User: This 71-residue minibinder is designed against a molybdopterin dinucleotide-binding domain-containing protein from Gemmatimonadota.

Target: MSLASSPPLQVVGFWATRRGDAERGPLVRMRPDDAASRLMNEGDLVWVEGPRRQELATIALDPSLPRGGVAVRDIAGIAVSEIVRLVHPERERPRIPGRPA

Starting design: SNVRNMSDEEKRELLEEILEVIEKYARRKGLIRSFDGQAGKVRYWIREPSKISHAYLEWFIKVKKLDEKLQ

This is the structural model for those sequences.
Amino acid sequence: MSLASSPPLQVVGFWATRRGDAERGPLVRMRPDDAASRLMNEGDLVWVEGPRRQELATIALDPSLPRGGVAVRDIAGIAVSEIVRLVHPERERPRIPGRPA
Amino acid sequence: SNVRNMSDEEKRELLEEILEVIEKYARRKGLIRSFDGQAGKVRYWIREPSKISHAYLEWFIKVKKLDEKLQ
Repeated sequence: MSLASSPPLQVVGFWATRRGDAERGPLVRMRPDDAASRLMNEGDLVWVEGPRRQELATIALDPSLPRGGVAVRDIAGIAVSEIVRLVHPERERPRIPGRPA
Repeated sequence: SNVRNMSDEEKRELLEEILEVIEKYARRKGLIRSFDGQAGKVRYWIREPSKISHAYLEWFIKVKKLDEKLQ
């Protein structure tokens, strides 16, 4: 995975949250194989990079999505067909001297 | 604890921690800030903690736990 970004994904759908929903917040739904190839897992925290927007979000896996496609929740200003990249928040993992094993 | 019982001060404390998390990860990406989107929304709720929904507070609590796991 490069320092700048992961392979791009295309937004193929979204949903807005409503008052009373059990869960809210930025979420990216993606195929398990797309997540695995990016070393990402269900529930992981990721940085979402769009054309004009960068936000922290969480990942959910959905095998029904097309390869290379994502569906998003609660990320304002993202439209269907837009290209995004998901980046590990620890692109440059901090080294912690003396960390116990 | 239960988000329905959080005071405005407890909400502010959580949201200030979340803002630090957002800024930390933005800095690690070398992003030239403007984070008016997500960070701006968090700053608004710090000023107006009664406006954030319980469902969104739950999500922020999850984010804090996920960040702690990465450290």

How does it sit?

Reply: Every structure and binding outcome here comes from computation, with nothing measured. On the binder's first helix, Y25, A26 and K29 gather around target W47, joined by loop residue L31, while R28 forms a salt bridge with target E90. Q38, on the second helix, meets the target strand at E55 and L56. The third helix lays A55, Y56 and W59 along the target's E23 to P26 loop, V63 and L66 against target L45, and L70 against target P89 and E90.

Each step is made from, and compared with, the best design so far, called the reference.

User: Take Y25F, L31R, F35S and Y56G. Y25 touches target W47, L56 and P89, L31 target W47 and Q54, and Y56 target R24 to P26; loop residue F35 has no stable contact. What is the expected effect?

Reply: Binding is expected to diminish greatly, and no reliable pose emerges. Glycine removes the ring covering the target loop, and arginine puts charge into a hydrophobic contact. Either could contribute.

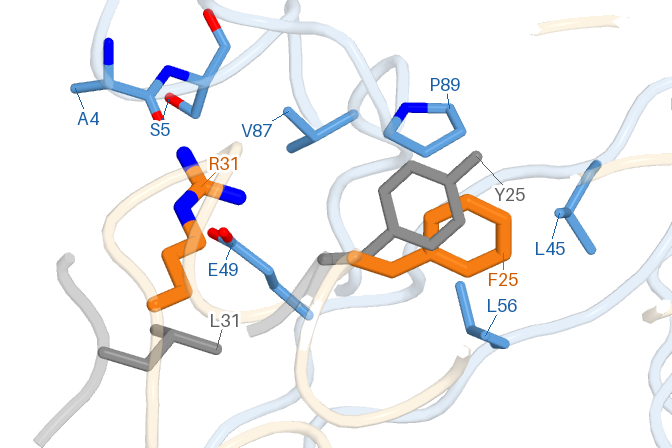
Y25F and L31R overlaid on the reference pose, with old side chains gray, new ones orange, and target residues including L56 and P89 blue. Dashes in these pictures mark polar contacts in a single prediction; the discussion ignores those that don't recur across predictions.

User: A26 and L31 lean on target W47, L66 on target L45, and R27 has no lasting partner. True or false: A26L, R27E, L31M and L66A would boost affinity.

Reply: False; predicted affinity falls steeply, and the binder's placement becomes uncertain. Leucine may crowd target W47, or alanine may be too short to reach target L45.

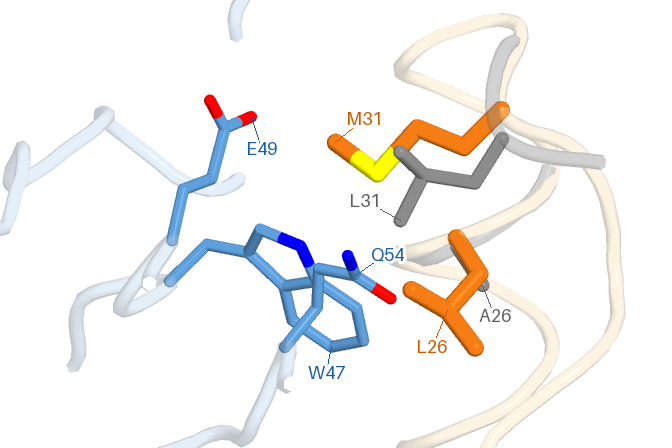
L31M and A26L overlaid near target W47, E49 and Q54.

User: What happens with I22V, S53W, K62N and L66V? I22 grazes target W47 and L56, S53 target R24, and K62 target E23 and T58, while L66 rests on target L45.

Reply: Predicted binding drops sharply, with no settled pose. Tryptophan adds bulk to the binder's loop, and valine and asparagine suit helices poorly, but their effects cannot be separated here.

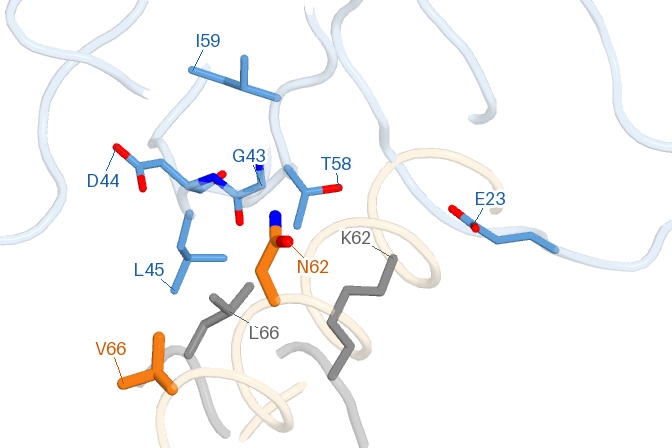
L66V and K62N overlaid near target E23, L45 and T58.

User: V21, in the first helix, only brushes target L56. Would V21A strengthen the grip?

Reply: No, the modelled grip is much weaker. The binder sits differently, and A21 keeps no regular contact. So light a contact hardly explains the loss; valine may help support the binder's own fold.

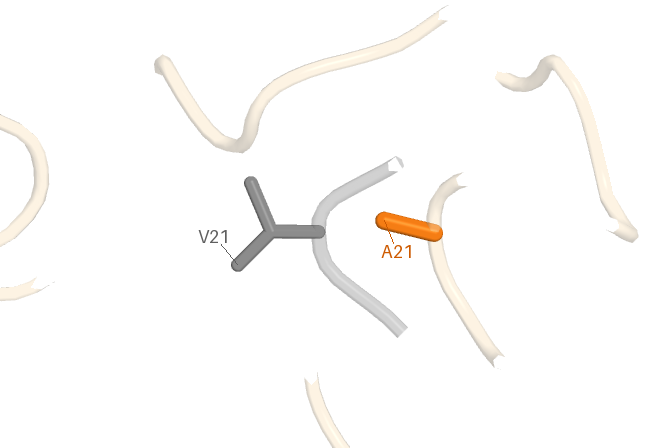
V21A, with the old binder laid onto the new pose.

User: W59 lies against target R24, G25, P26, A57 and T58, hydrogen-bonding to T58 and the P26 backbone. F35 has no fixed partner. What should F35Y with W59H do?

Reply: They are expected to diminish binding. Y35 stays unengaged, while H59 touches only target G25 and P26, without the hydrogen bonds. The smaller ring probably cannot span from the target's loop to its strand.

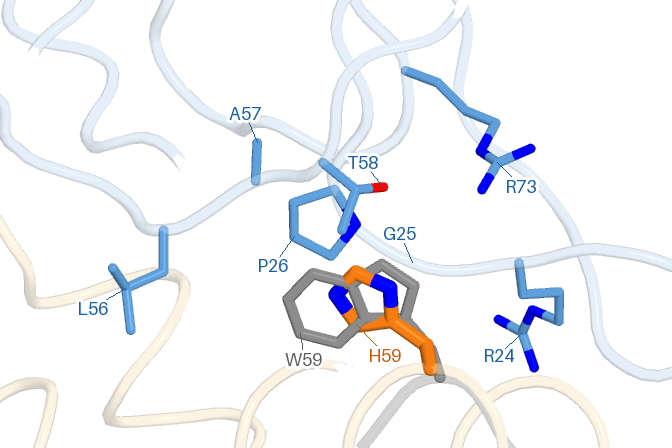
W59H beside target G25, P26, A57 and T58.

User: True or false: W59V alone, replacing that same bridge between target P26 and T58, would raise affinity.

Reply: False; computed affinity goes far down, and no dependable pose remains. Valine offers neither a broad ring nor a side-chain hydrogen-bond donor, so this single substitution suggests the site depends on tryptophan's indole.

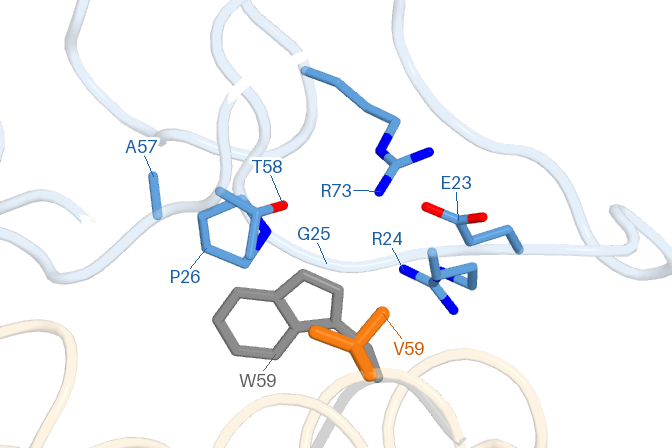
W59V overlaid near target R24, P26 and T58.

User: What happens with A26R, K29V, F35V and L66F? A26 and K29 touch target W47, K29 also hydrogen-bonds to the target's H88 backbone, L66 meets target L45, and F35 is unengaged.

Reply: Binding is predicted to fall a long way. R26 and V29 still touch target W47, F66 reaches target L45 and P89, and the K51 backbone gains a hydrogen bond to target R19. However, the bond to target H88 goes, and Y25 leaves target L56. These mixed changes do not clearly explain so large a loss.

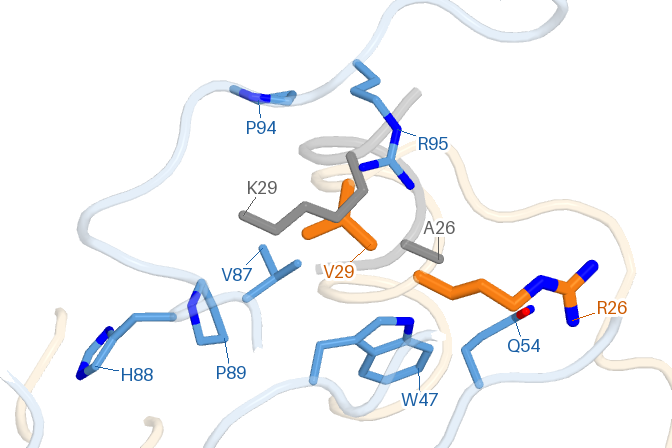
K29V and A26R beside target W47, H88 and P89.

User: A55 and Y56 cover the target's E23 to P26 loop, while S53 skims target R24 and K62 target E23 and T58. Would S53E, A55W, Y56I and K62R tighten the hold?

Reply: No, the predicted hold is far weaker and the pose unresolved. Tryptophan may not fit where alanine sits, and isoleucine lacks tyrosine's flat face.

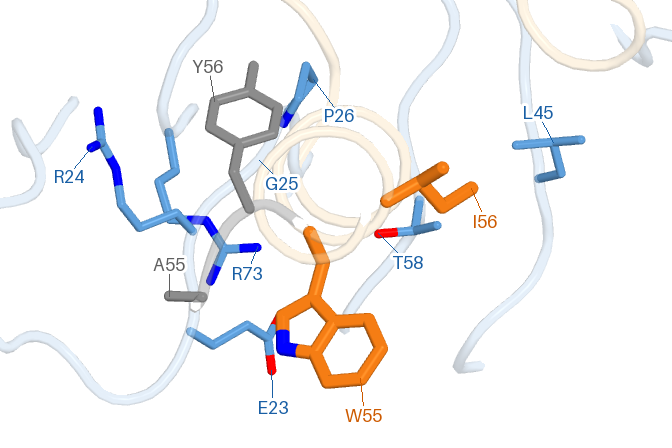
Y56I and A55W overlaid near target E23 to P26.

User: A55 rests on target E23 and R24, and W59 links that loop to target T58. What is expected from A55K with W59H?

Reply: Binding is expected to diminish severely, with no trustworthy placement. This fares worse than W59H with F35Y, hinting that a long, positive lysine is unwelcome beside target R24.

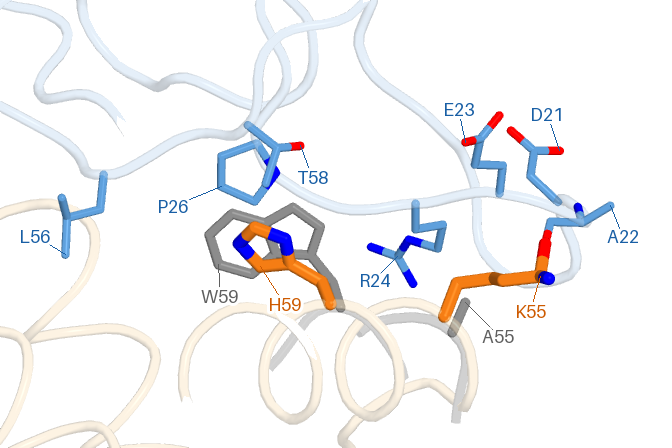
W59H and A55K beside target E23, R24, P26 and T58.

User: Y56 and W59 share target R24 to P26, I22 lightly meets target W47 and L56, and Q71 grazes target E90. True or false: I22F, Y56Q, W59I and Q71E would improve affinity.

Reply: False; modelled affinity drops heavily, and the binder finds no clear position. Losing both aromatic rings from the target loop is a plausible cause.

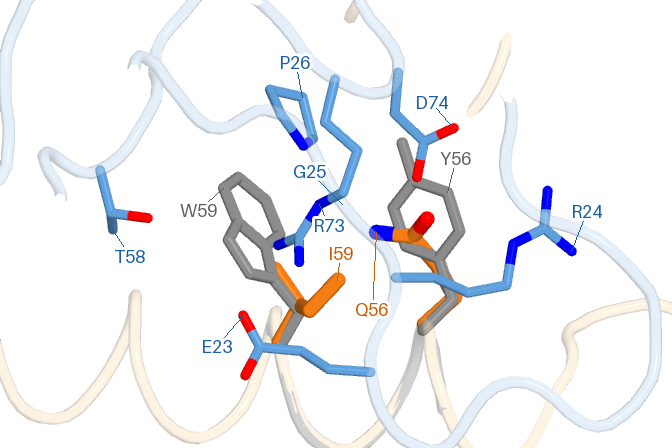
W59I and Y56Q overlaid near target R24, G25, P26 and T58.

User: Q38 lies on target E55 and L56 and hydrogen-bonds to the latter's backbone. What happens with Q38Y?

Reply: Predicted binding plunges, leaving no credible pose. Glutamine's slim amide suits an exposed strand backbone, and a bulky, rigid ring probably cannot reproduce that geometry.

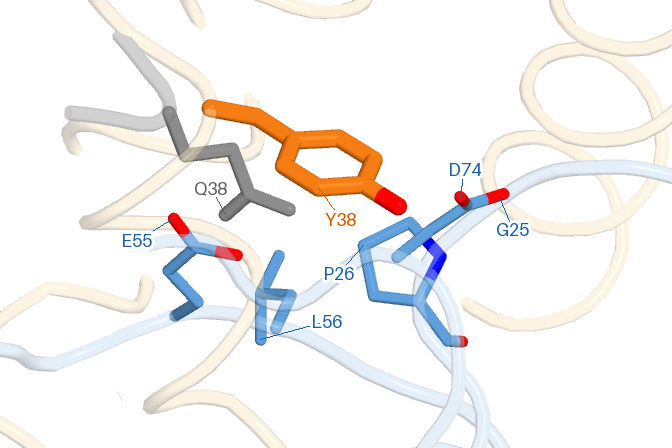
Q38Y overlaid near target E55 and L56.

User: Would R28S, F35S, Q38K and W59L strengthen binding? R28 pairs with target E90, Q38 bonds to target L56, W59 bonds to target P26 and T58, and F35 holds nothing consistently.

Reply: No, computed binding is much weaker, with the pose in doubt. Side chains supplying polar anchors change on all three helices, so several losses may add up.

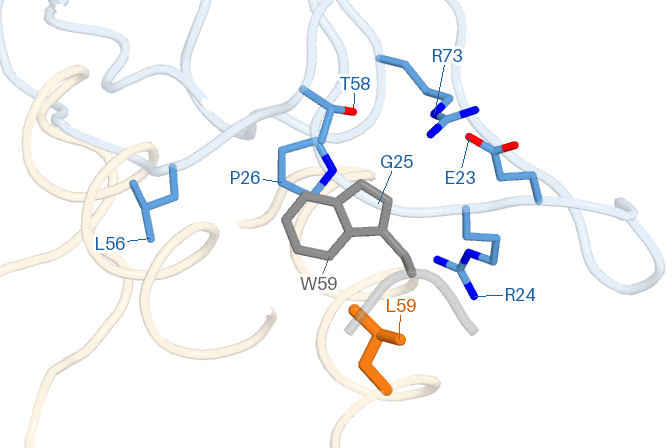
W59L overlaid near target R24, P26 and T58.

User: S53, in the loop before the third helix, just reaches target R24. What is the expected effect of S53F?

Reply: Binding is expected to diminish greatly, and no convincing pose appears. Space here may be tight, which would also fit the losses in the steps containing S53W and S53E.

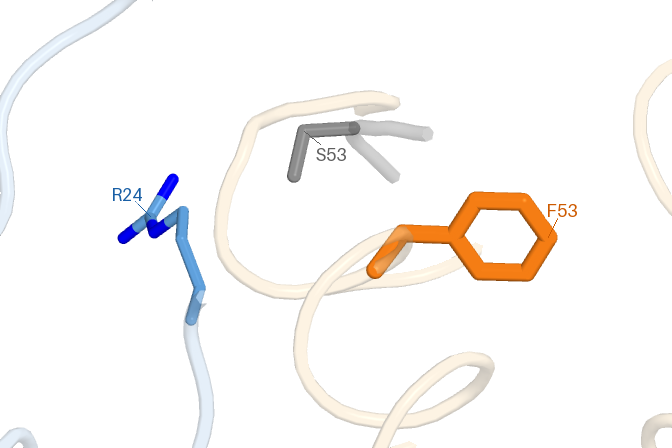
S53F overlaid near target R24.

User: Y25 contacts target W47, L56 and P89, A55 target E23 and R24, and L70 target P89 and E90, while Q71 skims target E90. True or false: Y25F, A55S, L70D and Q71S would boost affinity.

Reply: False; predicted affinity is far lower, without a definite pose. One suspect is L70D, which trades hydrophobic packing for a negative charge near target E90.

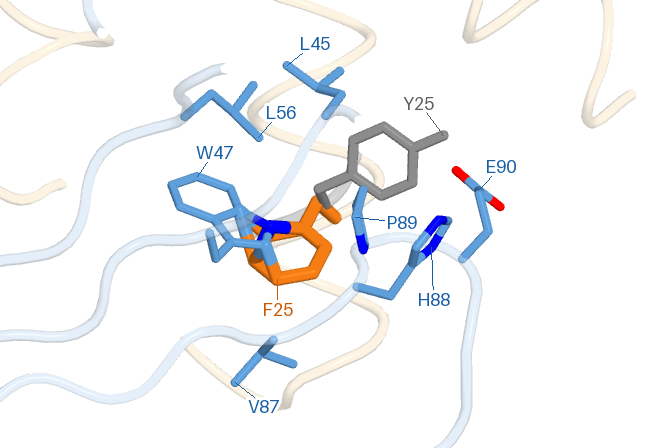
Y25F beside target W47, L56 and P89.

User: What happens with K29A alone? The lysine lies on target W47 and bonds to the target's H88 backbone.

Reply: Predicted binding goes up, and this becomes the reference. A29 only brushes target W47 and V87, so added contact does not explain the gain. Alanine may stabilize the helix or let neighbors settle around target W47. The earlier valine is less suited to a helix and came with other substitutions.

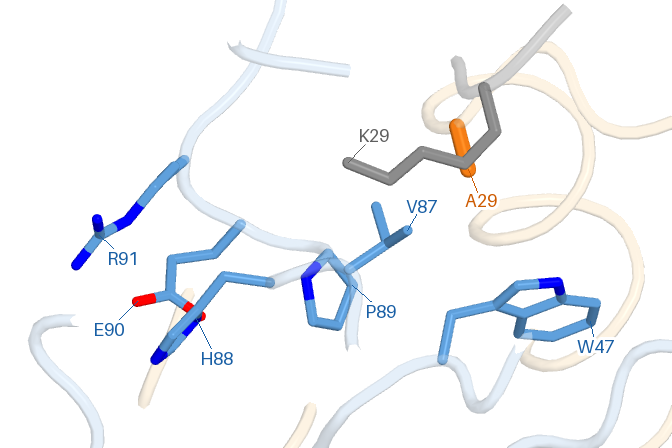
K29A beside target W47, V87 and H88.

User: In this reference, F35 rests on target W47, while D36, in the second helix, has no regular contact. Would F35G with D36E strengthen the grip?

Reply: Yes, the modelled grip strengthens, and both join K29A in the reference. Neither new residue touches the target consistently, but hydrogen bonds appear from the K51 backbone to target R19 and from S53 to target R24. Glycine's flexibility may let the binder reseat, although neither substitution is tested alone.

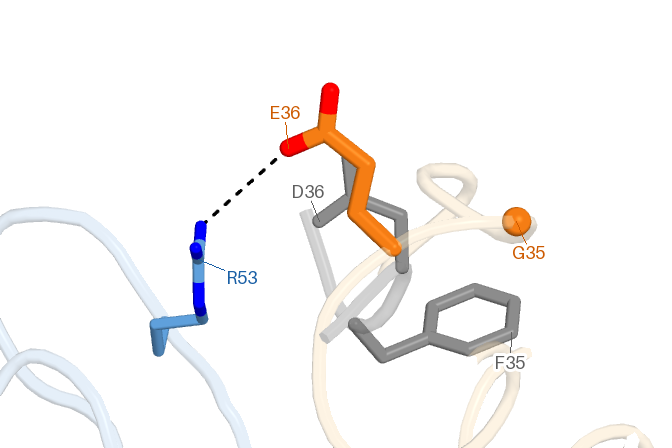
F35G and D36E near target R53, with the old binder laid onto the new pose.

User: Y25 now has a backbone hydrogen bond with target W47, besides touching target W47, L56 and P89. L66 still meets target L45. What should Y25F with L66K do?

Reply: They are expected to diminish binding sharply, leaving the placement uncertain. Lysine's charge may suit target L45 poorly, or the tyrosine hydroxyl may matter. Every variant containing Y25F fares badly, but none isolates it.

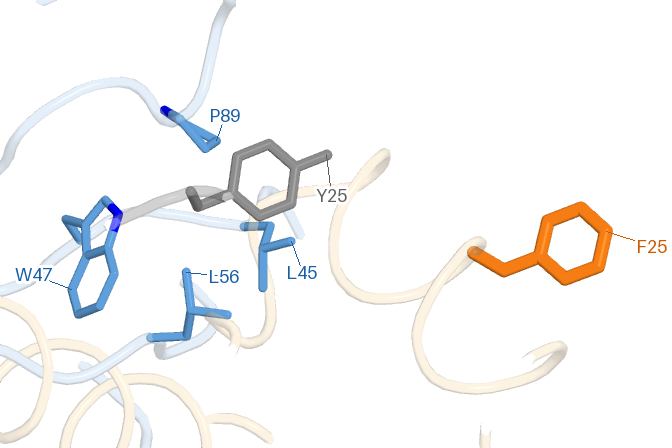
Y25F overlaid near target L45, W47, L56 and P89.

User: L31 touches target W47 and Q54, whereas loop residues M6 and S34 and third-helix K69 have no lasting contacts. True or false: M6W, L31N, S34A and K69R would raise affinity.

Reply: True, predicted affinity goes up, and all four are kept. N31 hydrogen-bonds to target Q54, and A34 settles against target W47 and Q54, while W6 and R69 remain unengaged. Y25 loses target L56, and A26 loses target W47. The loop's new polar bond and close packing may outweigh those losses, though no single substitution can take the credit.

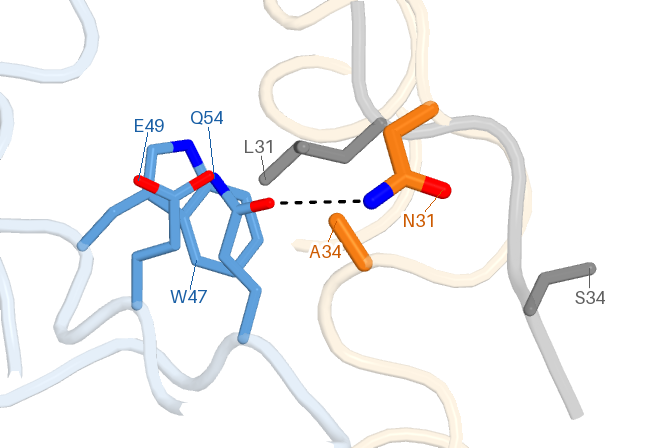
L31N and S34A beside target W47, E49 and Q54.

User: Which design is best overall?

Reply: The one carrying M6W, K29A, L31N, S34A, F35G, D36E and K69R. It is predicted to bind far better than the start, with a confidently modelled interface.

Final design: SNVRNWSDEEKRELLEEILEVIEKYARRAGNIRAGEGQAGKVRYWIREPSKISHAYLEWFIKVKKLDERLQ

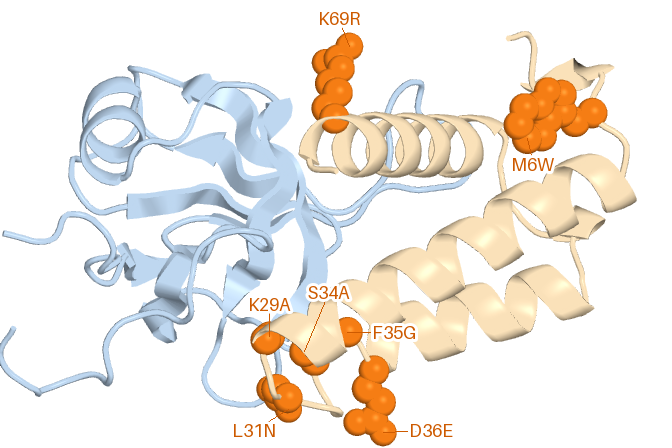
The final complex, with the target pale blue, the binder pale orange and side chains that differ from the start as orange spheres.

User: What does this target want from a binder?

Reply: The predictions favor tryptophan at binder position 59, spanning target R24 to P26, A57 and T58, and glutamine at 38, bonding to the target's L56 backbone. Single substitutions also support keeping V21 and a small serine at 53, beside target R24.

Around target W47 and Q54, they favor compact residues: A29 and, as parts of combined changes, N31, A34 and G35, whose backbone bonds to that of target Q54 in the final design.

Other preferences rest only on grouped substitutions: tyrosines at 25 and 56, a small A55, R28 opposite target E90, and leucines at 66 and 70. V63 also covers target L45 but is untested.

The predictions argue most directly against shrinking W59 or V21 and against aromatic bulk at 38 or 53, and more tentatively against charge at 55, 66 or 70.